Scientist: The target is 60S ribosomal protein L38 from lamiids, possibly just one domain of it: MPMQIHEIKYFLLTARRKDARSVKIKRSKDVVKFKVRCSNYLYMLCVFDMEKADKLKQLLPPGLSVQDL

The starting nanobody, numbered sequentially, is: QVQLVESGGGLVRTGGSLRLSCAASGSISSFLIMKWYRQAPGLQREWIATILAPDSIDYASSVEGRFTGSRENEETVYLYLNNLEPEDTAVYYCEVFIFETGETYWGQGTQVTVSS

Predicted complex (target, then binder):
């Protein structure tokens, strides 16, 4: 079960943790889900605007493995 | 509703250093994604740095190692320009993006001129 994050600042900082391994981006009809895998937890942010989702992807750290489904 | 003030530009010799600052003000209730760009004459605006937090800063490869960003608080960022070369001559811009509203704000820019 992913832990849901509601604020963009905390999601971006979570993705930059030393134990963040990867992010998966799953695009659905009405929502784009960003899931960051850390050592003990999976963290999720939901984005309901496709342009905002694209901008968020650009803000992910460059060394993080990104799978855009 | 967000105003940006850049400052710190000037004329320096090759090898010199400058500190640029960008301060946001106005009705700010959201996290500000603050970035630095520059635009040299006749060229497109170039991304330089994204400053999310004191320990979370991304740099363009063209300036990494020479430029250092910092973030004093939620509304103020700096860009330390070291070992400047004539190729760094440009107008330097601050950008604020607010994810929750999708709004983007730009400053008027501050000129940096590097002489030989």
């Amino acid at each position: 079960m992913p832990m849901q994050i509601h604020e963009i600042k905390y999601f971006l900082l979570t993705a930059r943790r030393k134990d963040a391994r990867s992010v998966k981006i799953k695009r659905s009809k009405d929502v784009v889900k960003f899931k960051v895998r850390c050592s003990n937890y999976l963290y999720m942010l939901c984005v309901f605007d496709m342009e905002k989702a694209d901008k968020l992807k650009q803000l992910l750290p460059p060394g993080l493995s990104v799978q855009d489904l | 509703q967000v105003q940006l003030v850049e400052s710190g530009g000037g004329l320096v010799r090759t090898g010199g250093s400058l500190r640029l600052s960008c301060a946001a003000s106005g009705s700010i209730s959201s996290f500000l994604i603050m970035k630095w760009y520059r635009q040299a004459p006749g060229l497109q605006r170039e991304w330089i740095a994204t400053i999310l937090a004191p320990d979370s800063i991304d740099y363009a490869s063209s300036v990494e190692g020479r430029f250092t960003g910092s973030r004093e608080n939620e509304e103020t960022v700096y860009l330390y320009l070291n070992n400047l070369e004539p190729e760094d001559t440009a107008v330097y811009y601050c950008e604020v993006f607010i994810f929750e509203t999708g709004e983007t704000y730009w400053g008027q820019g501050t000129q940096v001129t590097v002489s030989s």

Colleague: All structures and binding effects here are computed, not measured.

Scientist: Does Phe31Val/Ile33Val/Asp58Glu in the binder reduce its predicted affinity?

Colleague: Yes, sharply, so the starting design remains the baseline. There, binder Phe31 and Ile33 in CDR1 lie against target Lys9 and Leu59, and Asp58 in CDR2 forms a salt bridge with target Arg16. The mutant cannot be placed reliably, but the smaller valines may leave gaps.

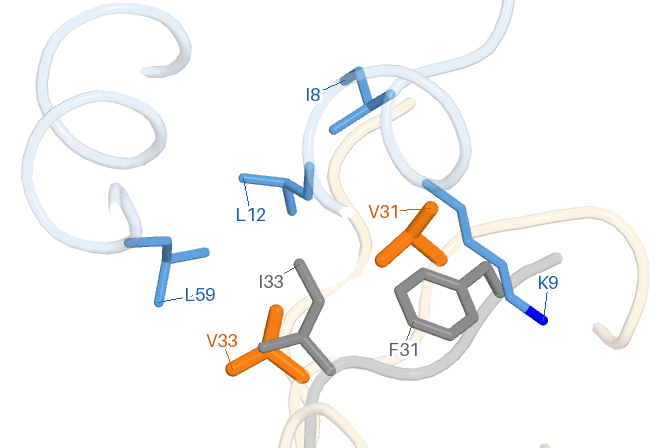
Phe31Val and Ile33Val near target Lys9 and Leu59, with old side chains gray, new ones orange and target residues blue. Each close-up shows one of several predicted models, with close polar atoms joined by dashes; the text follows the consensus of the predictions, so the two can differ.

Scientist: Does Leu52Ile/Asp58Glu/Thr101Gly gain or lose affinity against the baseline?

Colleague: It is predicted to lose a great deal, with no dependable binding arrangement. Binder Leu52 in CDR2 normally rests on target Leu12 and Arg16, while Thr101 in CDR3 only grazes target Lys52. Isoleucine branches differently and glutamate reaches farther than aspartate, so either might disturb the fit around Arg16.

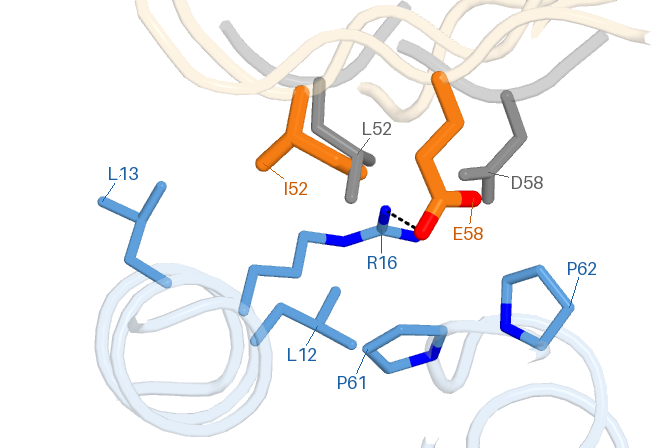
Asp58Glu and Leu52Ile near target Leu12, Arg16 and Pro62.

Scientist: Does Phe31Ile/Leu52Asn/Ser56His help or hurt?

Colleague: It hurts predicted binding badly, and the complex becomes uncertain. Polar asparagine seems a poor partner for target Leu12, and histidine adds bulk where binder Ser56 in CDR2 just brushes target Leu13 and Arg16. The ring against target Lys9 is gone too.

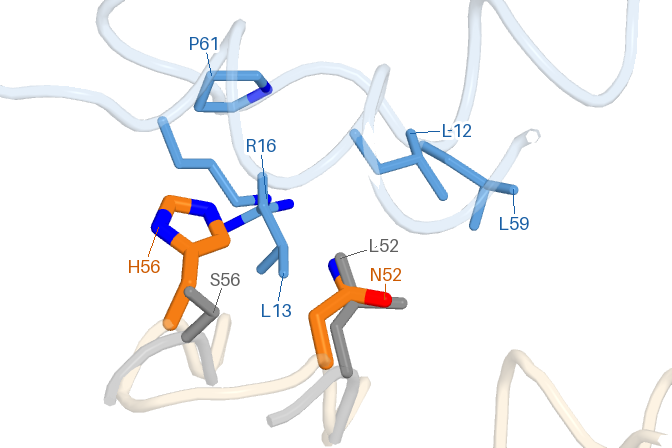
Leu52Asn and Ser56His, laid onto the baseline's pose, near target Leu12, Leu13 and Arg16.

Scientist: Might Phe31Trp/Thr50Tyr/Ser56Thr bind more poorly?

Colleague: Yes, much poorer binding is expected. Tryptophan enlarges the ring beside target Lys9, and tyrosine replaces a small CDR2 residue that skims target Leu59. Crowding is conceivable, but without a trustworthy pose I can't single out a substitution.

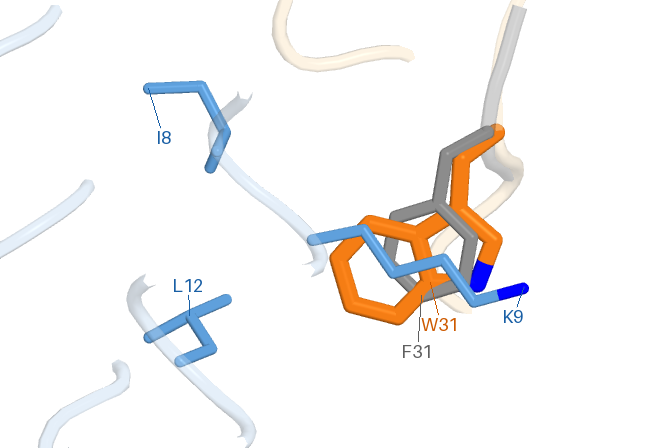
Phe31Trp near target Ile8, Lys9 and Leu12.

Scientist: In which direction does Phe31Leu/Ile33Leu/Ser56Leu push binding?

Colleague: Steeply downward in the prediction, leaving no clear pose. The binder residues facing target Lys9 and Leu59 stay hydrophobic, and position 56 becomes so, which suggests that greasiness alone is not enough.

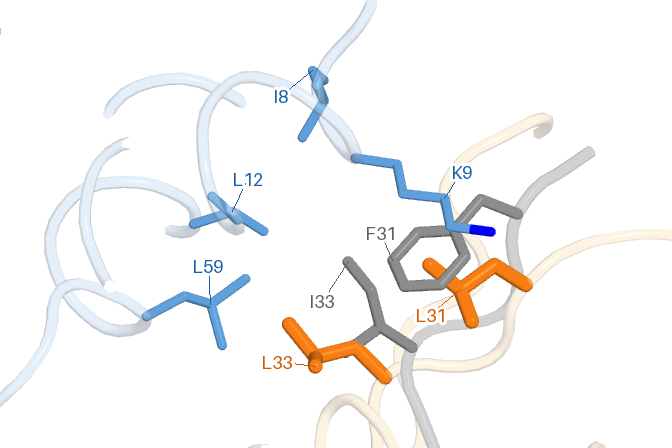
Phe31Leu and Ile33Leu near target Lys9, Leu12 and Leu59.

Scientist: Does Ile28Thr/Asp55Gly/Thr104Arg reduce affinity?

Colleague: Yes, the predicted drop is large and the placement unreliable. The old contacts explain little: binder Ile28 in CDR1 and Asp55 in CDR2 have no steady partner, and Thr104 in CDR3 hardly reaches target Lys55. Arginine might repel that lysine, or glycine might loosen its loop.

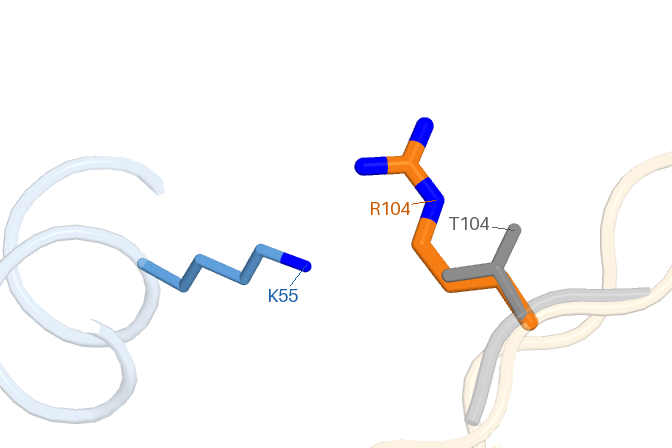
Thr104Arg, laid onto the baseline's pose, near target Lys55.

Scientist: Does Phe31Arg/Ser56Ile/Phe99Leu gain or lose affinity?

Colleague: It loses heavily in the model and finds no convincing pose. In the baseline, binder Phe99 in CDR3 nestles among target Ile8, Val47, Lys52 and Leu56, a space leucine may underfill. Arginine at 31 would also bring positive charge toward target Lys9, which already pairs with the binder's framework Glu74.

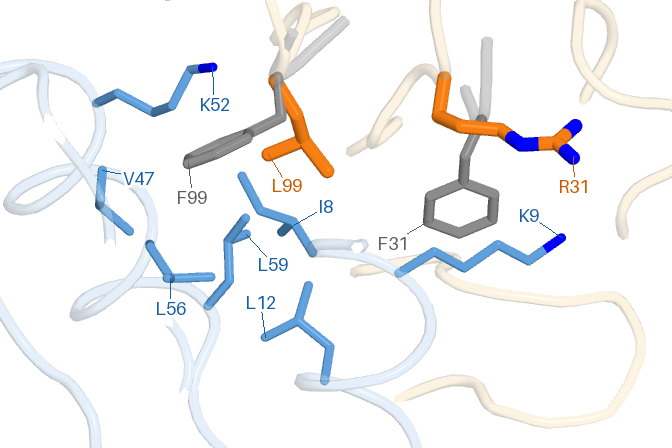
Phe99Leu and Phe31Arg near target Ile8, Lys9, Lys52 and Leu56.

Scientist: Does Asp58Phe/Thr101Gln help or hurt?

Colleague: It is predicted to hurt severely, with the pose left unresolved. Phenylalanine cannot keep the salt bridge to target Arg16. That is the likelier cause, since binder Thr101 makes so little contact, though neither substitution appears alone.

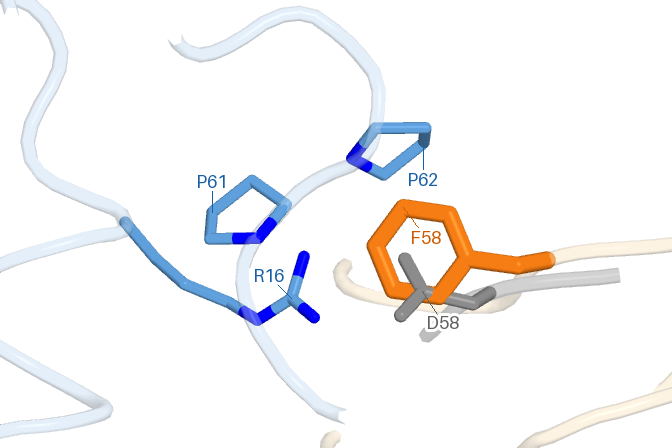
Asp58Phe near target Arg16, Pro61 and Pro62.

Scientist: Might Leu52Phe/Gly102Leu bind more poorly?

Colleague: No, it should bind better, and it becomes the baseline. Binder Phe52 keeps the contacts with target Leu12 and Arg16. In CDR3, Gly102 scarcely met target Lys52, whereas leucine lies against both Glu51 and Lys52, plausibly using the nonpolar stems of those charged side chains.

Elsewhere, binder Phe31 reaches target Ile8, binder Ala53 meets target Leu13, and binder Ser56 hydrogen-bonds to target Arg16, while binder Phe99 leaves target Val47. The two substitutions can't be credited separately.

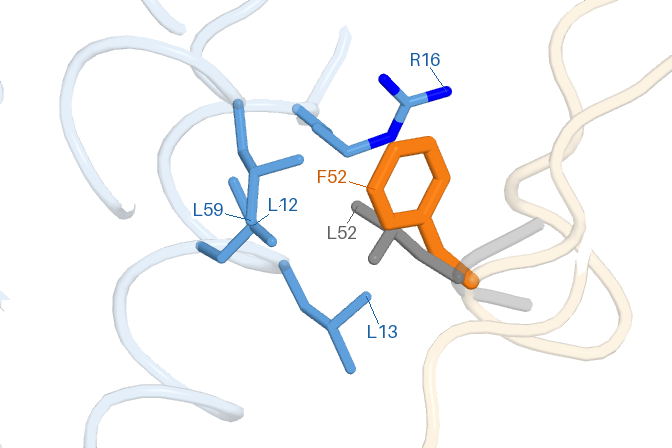
Leu52Phe near target Leu12, Leu13 and Arg16.

Scientist: Which way does Phe52Tyr/Phe97Pro/Leu102Ile push binding from this baseline?

Colleague: Far downward, by prediction, with no credible pose. Binder Phe97 in CDR3 leans on target Lys55, and proline removes that ring while constraining the backbone. Tyrosine also adds a hydroxyl near target Leu12, and isoleucine reshapes the side chain beside target Glu51 and Lys52.

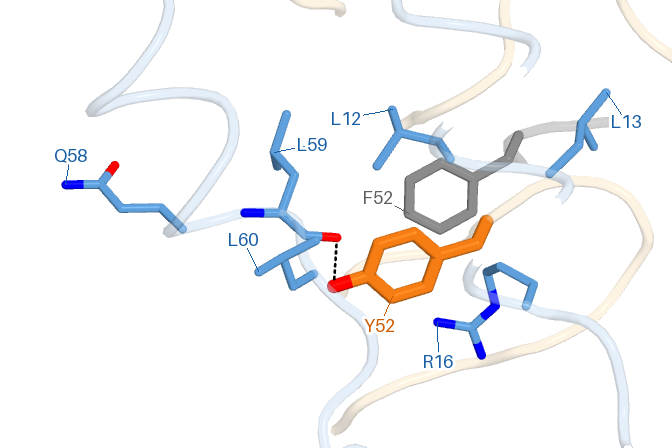
Phe52Tyr near target Leu12, Arg16 and Leu59.

Scientist: Does Ser56Asp/Phe99Ile reduce affinity?

Colleague: Yes, computed affinity falls greatly and the arrangement is uncertain. Binder Phe99 in this baseline touches target Ile8, Lys52, Lys55, Leu56 and Leu59, a spread isoleucine may struggle to cover. Aspartate also replaces the serine that hydrogen-bonds to target Arg16.

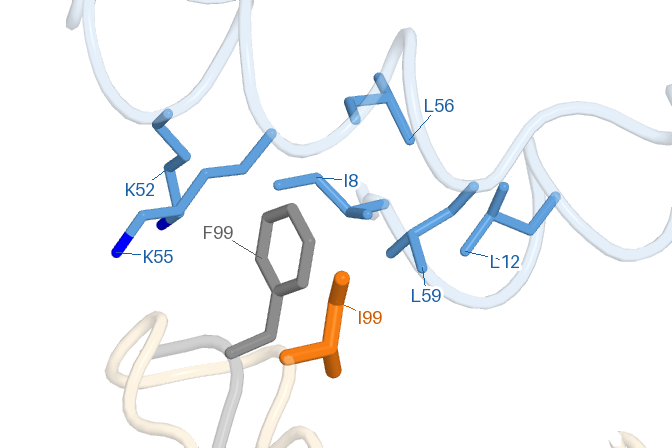
Phe99Ile near target Ile8, Lys52, Lys55, Leu56 and Leu59.

Scientist: Does Ile33Thr/Phe97Met/Glu100Gln gain or lose affinity?

Colleague: A large loss is expected, without a reliable pose. Threonine puts a polar group by target Leu59, and methionine replaces the ring on target Lys55. Binder Glu100 in CDR3 has a backbone hydrogen bond to target Lys52. Glutamine could keep that, but gives up negative charge near the lysine.

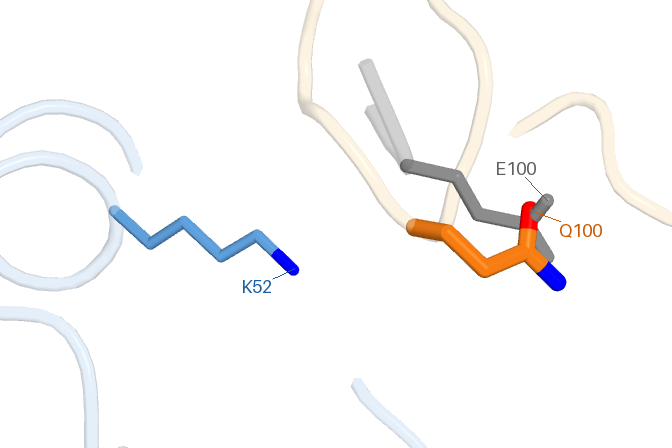
Glu100Gln near target Lys52.

Scientist: Does Phe97Asp/Glu100Arg/Leu102Val help or hurt?

Colleague: It hurts greatly in the prediction, and the binder has no settled position. Aspartate could attract target Lys55 but sacrifices the ring's broad surface. Arginine brings like charge toward target Lys52, and valine may fall short of target Glu51.

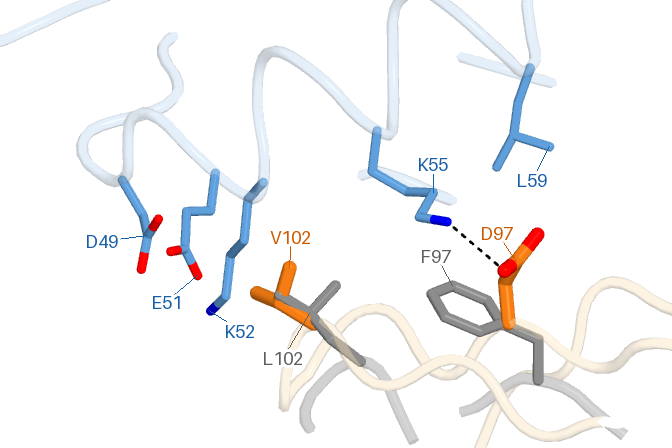
Leu102Val and Phe97Asp near target Glu51, Lys52 and Lys55.

Scientist: Might Phe99Tyr/Glu100Asp/Leu102Ile bind more poorly?

Colleague: Yes, far weaker binding is expected, with a doubtful pose, although each substitution is conservative. Tyrosine's hydroxyl may be unwelcome near target Ile8 and Leu56, or the reshaped neighbours may fit poorly around target Lys52.

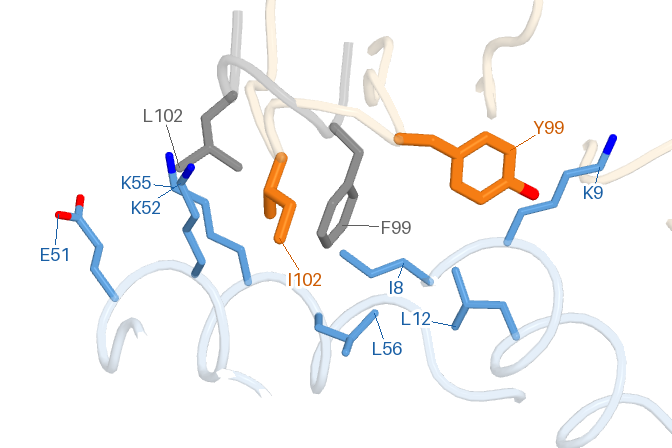
Phe99Tyr and Leu102Ile near target Ile8, Glu51, Lys52 and Leu56.

Scientist: In which direction does Phe31Asp/Phe99Ile push binding?

Colleague: Downward in the model, so the baseline stands. Binder position 31 trades contact with target Ile8, Lys9 and Leu12 for a salt bridge to Lys9. The pose shifts, and binder Ile99 touches only target Ile8 and Lys9, leaving the helix that bears Lys52 and Leu56.

Binder Glu74 loses its salt bridge, Glu100 its backbone hydrogen bond and Ala53 its contact. Binder Phe52, Asp58 and Phe97 pick up target Leu13, Pro62 and Leu59 respectively, but apparently that doesn't compensate.

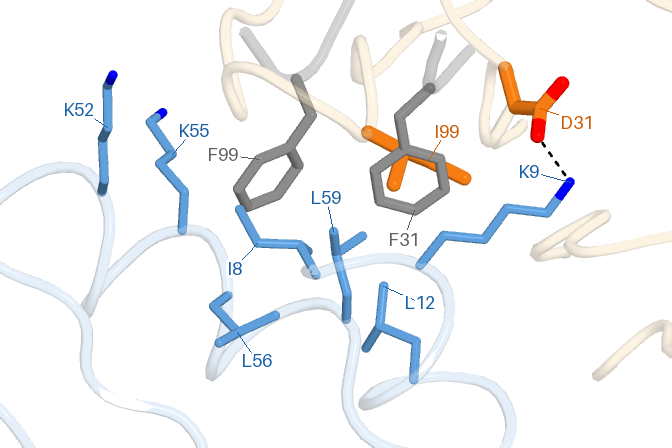
Phe99Ile and Phe31Asp near target Ile8, Lys9, Lys52 and Leu56.

Scientist: Does Ser56Asp/Thr104Ser reduce affinity?

Colleague: Yes, by a wide predicted margin. Binder Asp56 rests against target Arg16 and forms a salt bridge in place of serine's hydrogen bond, while position 104 has no steady contact before or after. Binder Phe31 and Ala53 lose target Ile8 and Leu13, but the contacts don't really explain so large a fall.

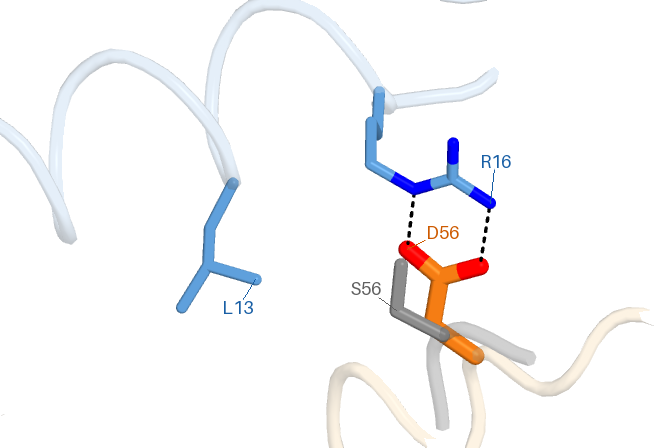
Ser56Asp near target Leu13 and Arg16.

Scientist: Does Phe52Leu/Ser56Thr/Leu102Met gain or lose affinity?

Colleague: It gains greatly in the prediction and becomes the baseline. Restored binder Leu52 still covers target Leu12 and Arg16. Thr56 swaps serine's hydrogen bond for close contact with target Leu13 and Arg16, perhaps through its extra methyl group. Long, flexible Met102 keeps target Glu51 and Lys52 and adds Lys55.

Binder Ile33 also gains target Leu12, and binder Asp58 sits snugly against target Arg16. Against that, binder Lys35 nears the like-charged target Lys55, and binder Phe31, Ala53 and Phe99 lose target Ile8, Leu13 and Leu59 respectively. Ser56Thr also appeared in a losing mutant, so the credit belongs to the combination.

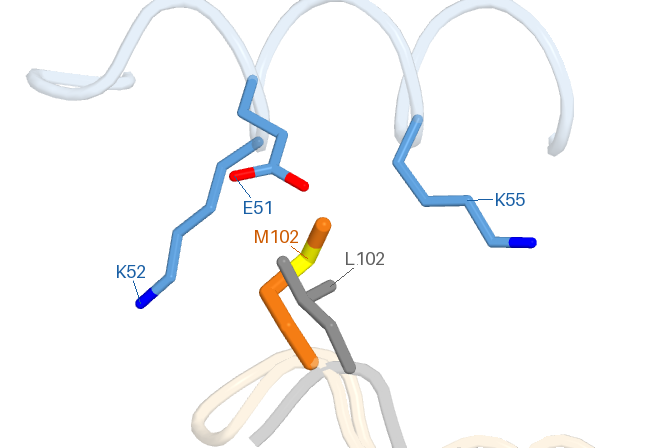
Leu102Met near target Glu51, Lys52 and Lys55.

Scientist: Which design is best overall?

Colleague: That one, which differs from the start only by Ser56Thr/Gly102Met. It has a confidently modelled interface and is predicted to bind far better than the starting design: QVQLVESGGGLVRTGGSLRLSCAASGSISSFLIMKWYRQAPGLQREWIATILAPDTIDYASSVEGRFTGSRENEETVYLYLNNLEPEDTAVYYCEVFIFETMETYWGQGTQVTVSS

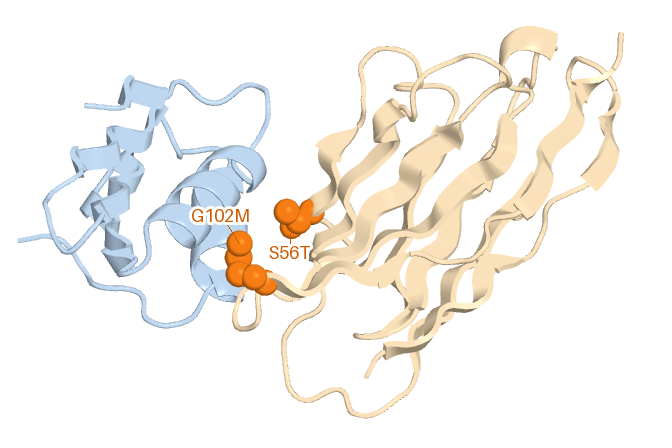
The whole final complex, with the target pale blue, the binder pale orange and side chains that differ from the start as orange spheres.

Scientist: What does this target want from a binder?

Colleague: The predictions favor nonpolar side chains covering its helices, including the stems of their lysines and arginine. On the binder, that means phenylalanine at 99 against target Ile8, Lys52, Lys55 and Leu56, phenylalanines at 31 and 97 against target Lys9 and Lys55, and isoleucine at 33 against target Leu12 and Leu59. Position 52 takes leucine or phenylalanine, 56 suits a small neutral residue such as threonine, and 102 suits methionine or leucine.

They also favor keeping binder Asp58 and Glu74 paired with target Arg16 and Lys9, and binder Glu100 beside target Lys52. They disfavor replacing the rings at 31, 97 and 99, adding positive charge near the target's lysines, or trading a good fit for another salt bridge. Because substitutions always come in groups here, these preferences remain inferences.